# Side-chain substitutions in a minibinder against an HTH hxlR-type domain-containing protein

The target is an HTH hxlR-type domain-containing protein from Bacteroidota.

Target sequence: MKDISHRSTCPVSFSLDFFGDKWTLLIVRDMILKGYTTFGDFQQSDEGIATNILTDRLKMLEKYGFVIKYPLAGKARTGYCLTEKGISLIPVVIELAIWGSDSECTEGTLNVAPKIEKGKDAYIQQLKKELTATLEAKKLLIAK

Starting binder sequence: SNEATIRRIERALDAGVDSLETLIDMLTPLFAMRGNAEDLTPDQLRRVERLIATAEEQVERLQQ

In silico complex, binder last:
Amino acid sequence: MKDISHRSTCPVSFSLDFFGDKWTLLIVRDMILKGYTTFGDFQQSDEGIATNILTDRLKMLEKYGFVIKYPLAGKARTGYCLTEKGISLIPVVIELAIWGSDSECTEGTLNVAPKIEKGKDAYIQQLKKELTATLEAKKLLIAK
Amino acid sequence: SNEATIRRIERALDAGVDSLETLIDMLTPLFAMRGNAEDLTPDQLRRVERLIATAEEQVERLQQ
């Protein structure tokens, strides 16, 4: 895995250096909106991410502190959950979903419109609290 | 409901839990309730905090 270098001081450009590919924000979306935790979960996403790309993106997300790994009970496998830094991406994912739903997207795929009916900010805060509780619990599986 | 969840976890811990996975599954909703303390009565908050302490102690014991 290569270190991320920055092309300019623009904060949009800085963000795209992490998330400007077709796959990274979909992995984050799956953690936020689908509750996915394992490599196998992410592989079953509708977009069909290749194994080598998924491996590389999860390593980047861990290296830069967006996710942590935790052991899965009774198996030699690893779960992933978002850290506080990763949870801060919830508004980014939600705004992308809203824009996509309003523009050309069909009404059937991962529709967030009913979820934000009572307020986008309230929905984002609900997701943050749920994922923060998940992170706090999963950290207990990681030996210190 | 919060009360139903609290009672379910109280009963489960009283009966005994010997699986890390089960303890972590109990802790997730407890942490969520503590993070929304304004939705809890004072009695419910006290019970949630006690359940968290008990479950965390059992997690540490099972990790020895």

All structures and outcomes described here are computed predictions, with no experimental verification.

## The middle of binder helix 2

The first design introduces Leu27Ile into the starting binder, which serves as the template. Leu27 only grazes target Ala137 and Leu140. With Leu27Ile, the binder's predicted hold on the target is essentially unchanged, and the template stays. Ile27 brushes target Leu140 alone, while packing gained elsewhere may offset the loss of polar contacts from binder Glu38 and Gln63.

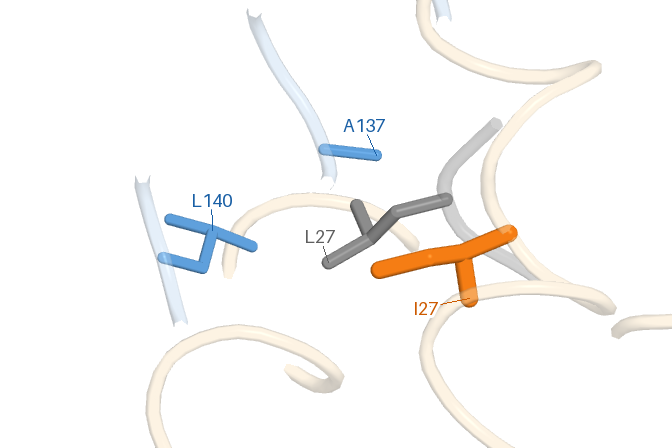
Leu27Ile beside target Ala137 and Leu140, with the old side chain in gray, the new one in orange and target residues in blue. Here and below, any dashes link polar atoms that lie close in one sampled model; only those that persist from model to model count as bonds in the text.

The next design combines Ile24Leu, Phe31Ser and Arg34Pro. Ile24 rests on target Ala137, Leu140 and Leu141, Phe31 covers target Ala133, Glu136, Ala137 and Leu140, and Arg34 forms a salt bridge with Glu136. The effect on predicted binding is strongly detrimental. No reliable bound arrangement emerges. Losing the ring and placing proline in a helix are both plausible causes, but they cannot be separated here.

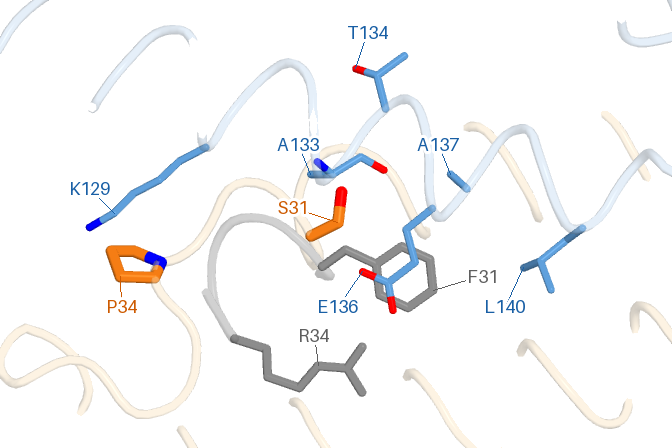
Phe31Ser and Arg34Pro, superimposed on the template's pose, near target Ala133, Glu136, Ala137 and Leu140.

Phe31Leu alone replaces the ring that spans target Ala133, Glu136, Ala137 and Leu140. The variant's predicted affinity appears lower than the template's. Its placement on the target is uncertain, so new contacts cannot be assigned. Because leucine is also nonpolar, hydrophobicity by itself seems insufficient at this position.

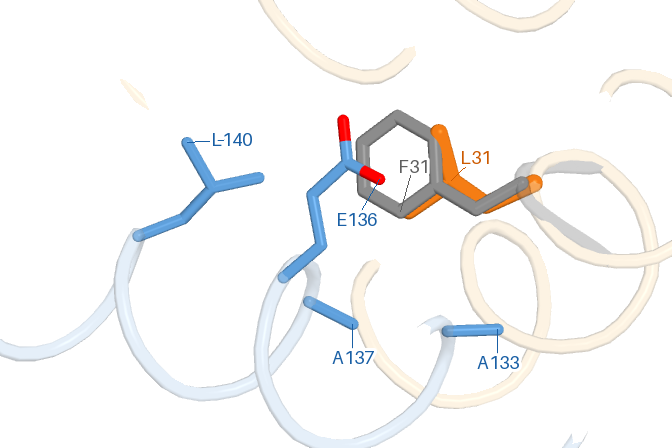
Phe31Leu with target Ala133, Glu136, Ala137 and Leu140.

Ala32Phe enlarges a side chain that only just reaches target Ala133. The variant is predicted to bind better and becomes the template. Phe32 lies against target Lys129 and Glu130. Although charged at their tips, these residues have nonpolar stems, which the larger side chain probably helps to bury.

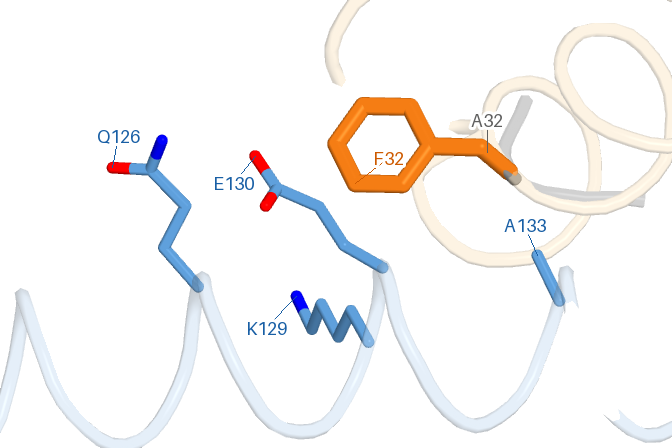
Ala32Phe with target Gln126, Lys129, Glu130 and Ala133.

Thr28Ile alters a residue in light contact with target Ala133, Thr134 and Ala137. With this substitution the modelled hold tightens, and Ile28 joins Phe32 in the template. Ile28 now sits firmly against target Thr134. Isoleucine keeps threonine's branched shape but replaces the hydroxyl with an ethyl group, likely filling the space above these small target residues more completely.

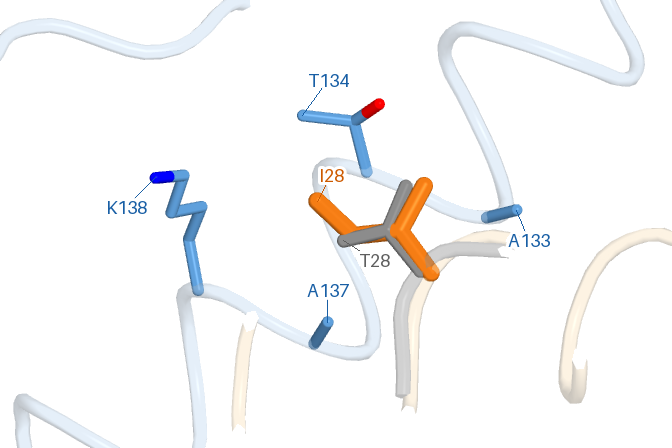
Thr28Ile with target Ala133, Thr134, Ala137 and Lys138.

## The later turns of helix 2 and the adjoining loop

Gly35Ala adds a methyl group at a position with no persistent target contact. Its effect on computed binding is detrimental, so glycine stays. Ala35 meets target Leu127 and Glu130, and the binder shifts. Binder Glu21 reaches target Leu141, and binder Asp25 forms a salt bridge with target Lys138 and a hydrogen bond to the backbone of target Ala73. Meanwhile, binder Phe31 leaves target Glu136, Ala137 and Leu140, a loss that may outweigh those gains.

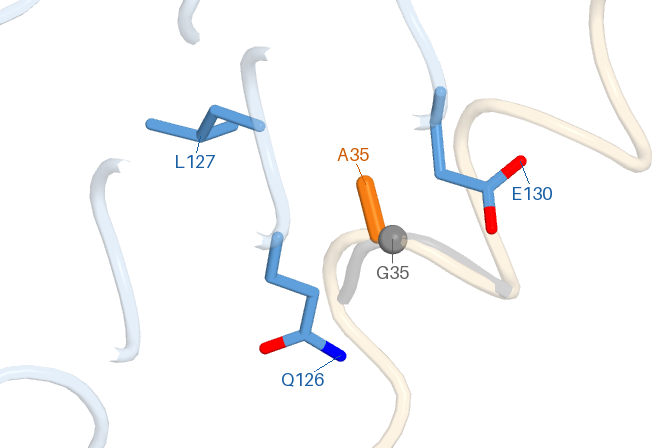
Gly35Ala, with the template superimposed on the new pose, near target Gln126, Leu127 and Glu130.

Phe31Thr puts a small, polar side chain in place of the ring over target Ala133, Glu136, Ala137 and Leu140. The variant's expected affinity is far lower than the template's. The binder has no well-defined position on the target, which suggests that the broad ring helps to seat the whole helix.

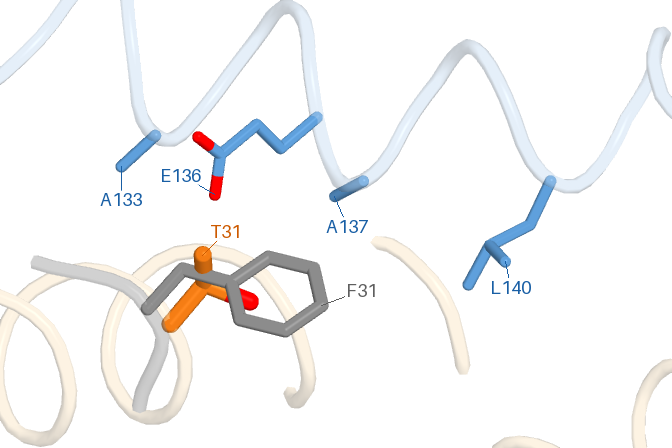
Phe31Thr with target Ala133, Glu136, Ala137 and Leu140.

Ile28Val trims one carbon from the side chain resting on target Thr134. The variant is predicted to bind worse and is dropped. Val28 still meets Thr134, but binder Ile24 loses the contact it makes with target Lys138 in the template. Isoleucine's extra reach may support a closer fit along this stretch.

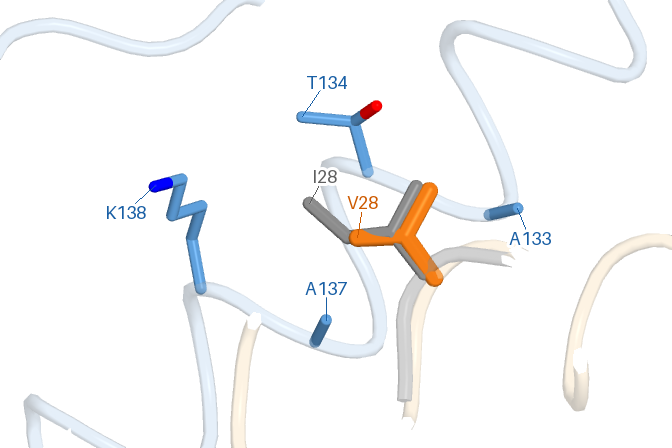
Ile28Val with target Ala133, Thr134, Ala137 and Lys138.

Phe32Leu exchanges the ring lying on target Lys129 and Glu130 for an aliphatic group. The predicted hold is about the same, and Phe32 remains. Leu32 reaches the same target residues, although binder Phe31 loses contact with target Leu140. Position 32 therefore seems to need size more than aromatic character.

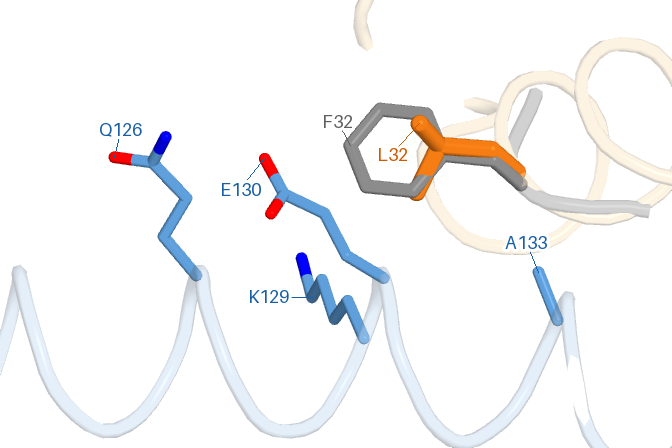
Phe32Leu with target Gln126, Lys129, Glu130 and Ala133.

Ile28Val is next combined with Arg34Ile and Glu38Asp. In the template, Ile28 contacts target Thr134, Arg34 pairs with target Glu136, and the loop residue Glu38 lightly touches target Lys129. The effect on modelled binding is severely detrimental. Val28 stays on Thr134, but neither Ile34 nor Asp38 keeps a stable contact. Since Ile28Val alone costs less, the other substitutions probably add to the penalty, perhaps through the lost salt bridge.

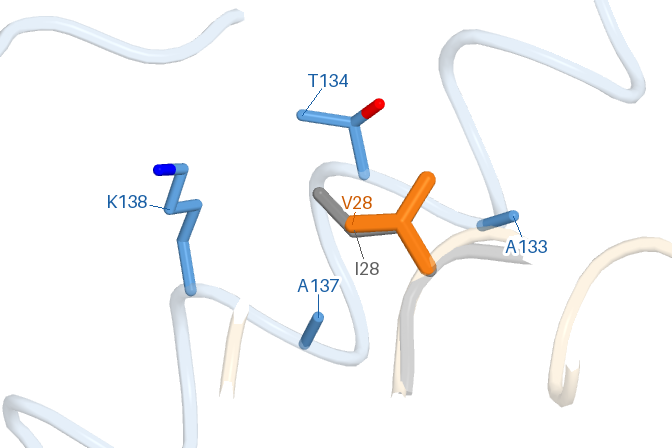
Ile28Val in the combined design, with target Ala133, Thr134, Ala137 and Lys138.

Pro29Ile, Phe31Tyr and Gly35Ala are introduced together. Pro29 and Gly35 make no lasting target contact, whereas Phe31 covers target Ala133, Glu136, Ala137 and Leu140. The variant's predicted affinity appears higher than the template's, and all three substitutions are carried forward. Tyr31 keeps the ring's contacts except Leu140, Ala35 settles against target Lys129, and Ile29 stays clear of the target. Replacing proline and glycine may stabilize helix 2, but no single substitution can be credited. Gly35Ala is unfavorable alone, so either its effect depends on context or its partners compensate for it.

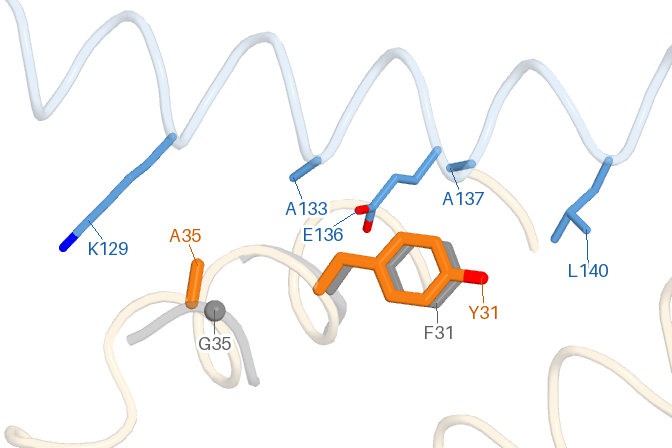
Phe31Tyr and Gly35Ala with target Lys129, Ala133, Glu136, Ala137 and Leu140.

## The surface around target Ala137, Leu140 and Leu141

Ile24Val, Leu27Lys and Tyr31Asn alter successive turns of helix 2. Ile24 contacts target Ala137, Lys138, Leu140 and Leu141, Leu27 skims Ala137 and Leu140, and Tyr31 lies over target Ala133, Glu136 and Ala137. The variant is predicted to bind far worse and is discarded. It cannot be placed reliably on the target. The substitutions together remove nonpolar surface and bring a charge near a hydrophobic patch, which probably undermines the core of the interface.

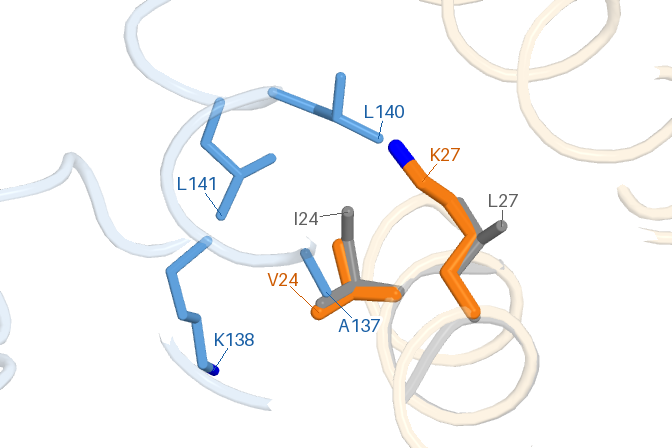
Ile24Val and Leu27Lys, superimposed on the template's pose, near target Ala137, Lys138, Leu140 and Leu141.

Another design carries Leu20Tyr, Tyr31Phe and Val59Phe. Leu20 leans on target Leu141, Tyr31 covers target Ala133, Glu136 and Ala137, and Val59, in helix 3, grazes target Leu140. With these substitutions the computed hold loosens, and none is retained. Phe31 preserves the tyrosine's contacts and Phe59 engages both target leucines, but Tyr20 only brushes Leu141, and binder Gln63 loses its hydrogen bond to the backbone of target Leu140. The added bulk may crowd this end of the interface, although the individual contributions are unresolved.

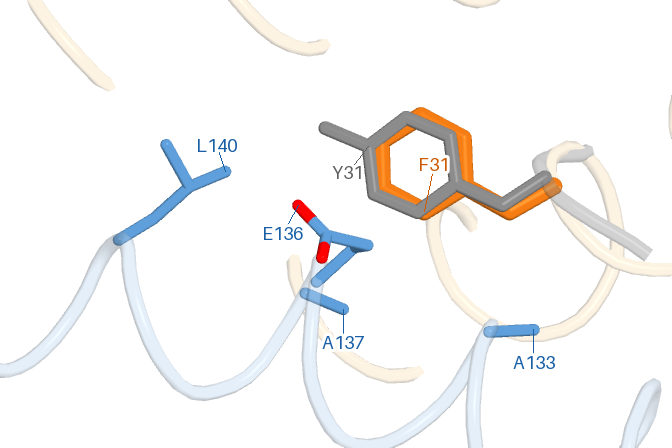
Tyr31Phe with target Ala133, Glu136, Ala137 and Leu140.

Ile28His places a polar ring where isoleucine contacts target Thr134 and Ala137. The effect on predicted binding is strongly detrimental. His28 lies against target Ala133 and Thr134 and forms a hydrogen bond to the latter, but no longer rests on Ala137. That bond probably fails to repay the lost nonpolar fit and the cost of removing histidine from water.

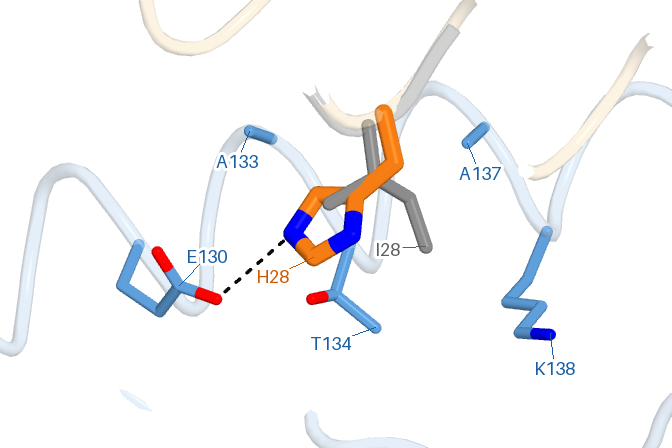
Ile28His with target Ala133, Thr134 and Ala137.

Leu27Phe enlarges a residue in marginal contact with target Ala137 and Leu140. The variant's modelled affinity is far lower than the template's. Phe27 makes fuller contact with both residues, so the contacts do not explain the result. One possibility is that the rigid ring strains neighboring side chains in a space that accommodates leucine or isoleucine.

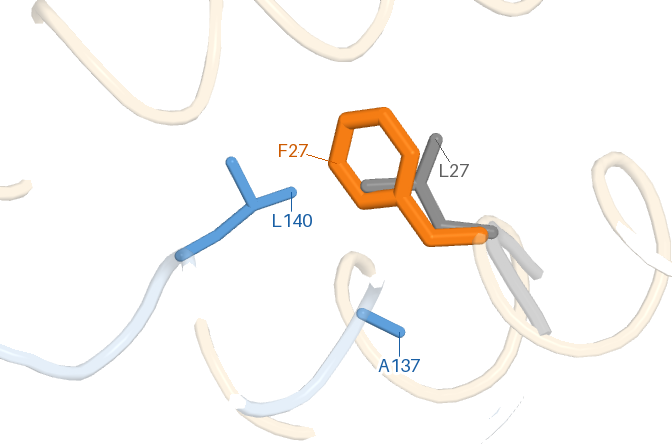
Leu27Phe with target Ala137 and Leu140.

## The surface around target Lys129 and Ala133

Phe32His changes the ring that lies along target Gln126, Lys129 and Glu130. The variant brings no clear gain or loss in predicted binding, and the template keeps Phe32. His32 retains Lys129 and Glu130 but gives up Gln126. As with leucine, reaching the lysine and glutamate seems sufficient, and this polar edge apparently tolerates a polar ring.

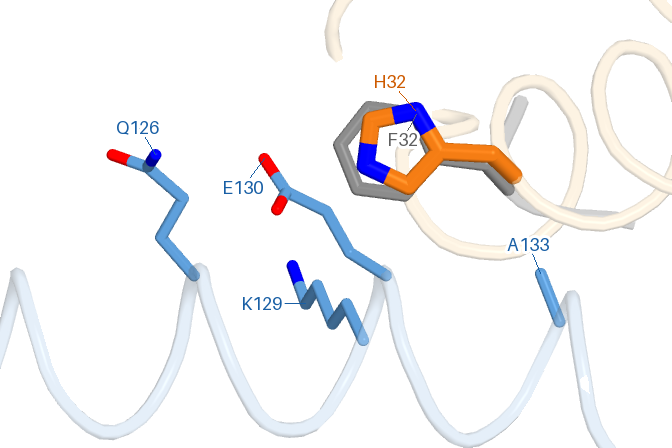
Phe32His with target Gln126, Lys129, Glu130 and Ala133.

Tyr31Gln substitutes a flexible amide for the ring over target Ala133, Glu136 and Ala137. With Tyr31Gln, the predicted hold loosens greatly. Gln31 keeps only the contact with Ala133. Taken with the other variants at this position, the result suggests that the target's alanines leave a shallow surface best covered by a broad, flat ring.

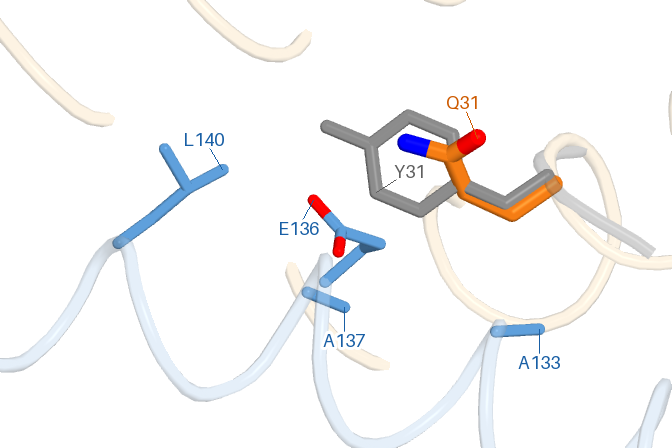
Tyr31Gln with target Ala133, Glu136, Ala137 and Leu140.

## The interface as a whole

The best design carries Thr28Ile, Pro29Ile, Phe31Tyr, Ala32Phe and Gly35Ala. It is predicted to bind far better than the starting binder, and its interface is modelled with confidence.

Final binder sequence: SNEATIRRIERALDAGVDSLETLIDMLIILYFMRANAEDLTPDQLRRVERLIATAEEQVERLQQ

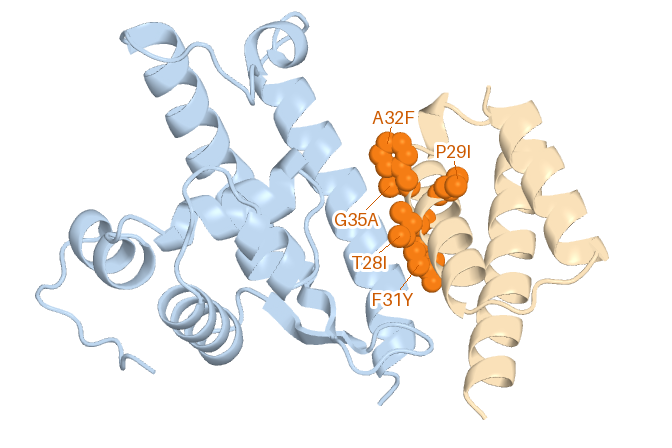
The final complex, with the target in pale blue, the binder in pale orange and the side chains that differ from the start as orange spheres.

The predictions favor a largely nonpolar face of binder helix 2 laid along target residues Gln126 to Leu141. At its center, they favor tyrosine or phenylalanine at position 31 over target Ala133, Glu136 and Ala137, and isoleucine at position 28 against target Thr134. Position 32 benefits from a side chain long enough to reach target Lys129 and Glu130, with phenylalanine, leucine and histidine performing similarly. Ile29 and Ala35 are supported only together with Tyr31.

Binder Leu20 and Ile24 cover the end near target Leu141. Polar contacts flank the core, with binder Asn36 and Glu38 engaging target Lys129 and binder Gln63 hydrogen bonding to the backbone of target Leu140. None of these positions is tested alone.

The predictions disfavor nonaromatic residues at position 31, smaller or polar residues at 28, and phenylalanine at 27. They also argue for caution in replacing Arg34 or enlarging positions 20 and 59, although that evidence comes only from combined substitutions. Throughout, they favor a close fit to the target's small, nonpolar side chains over simply adding contacts.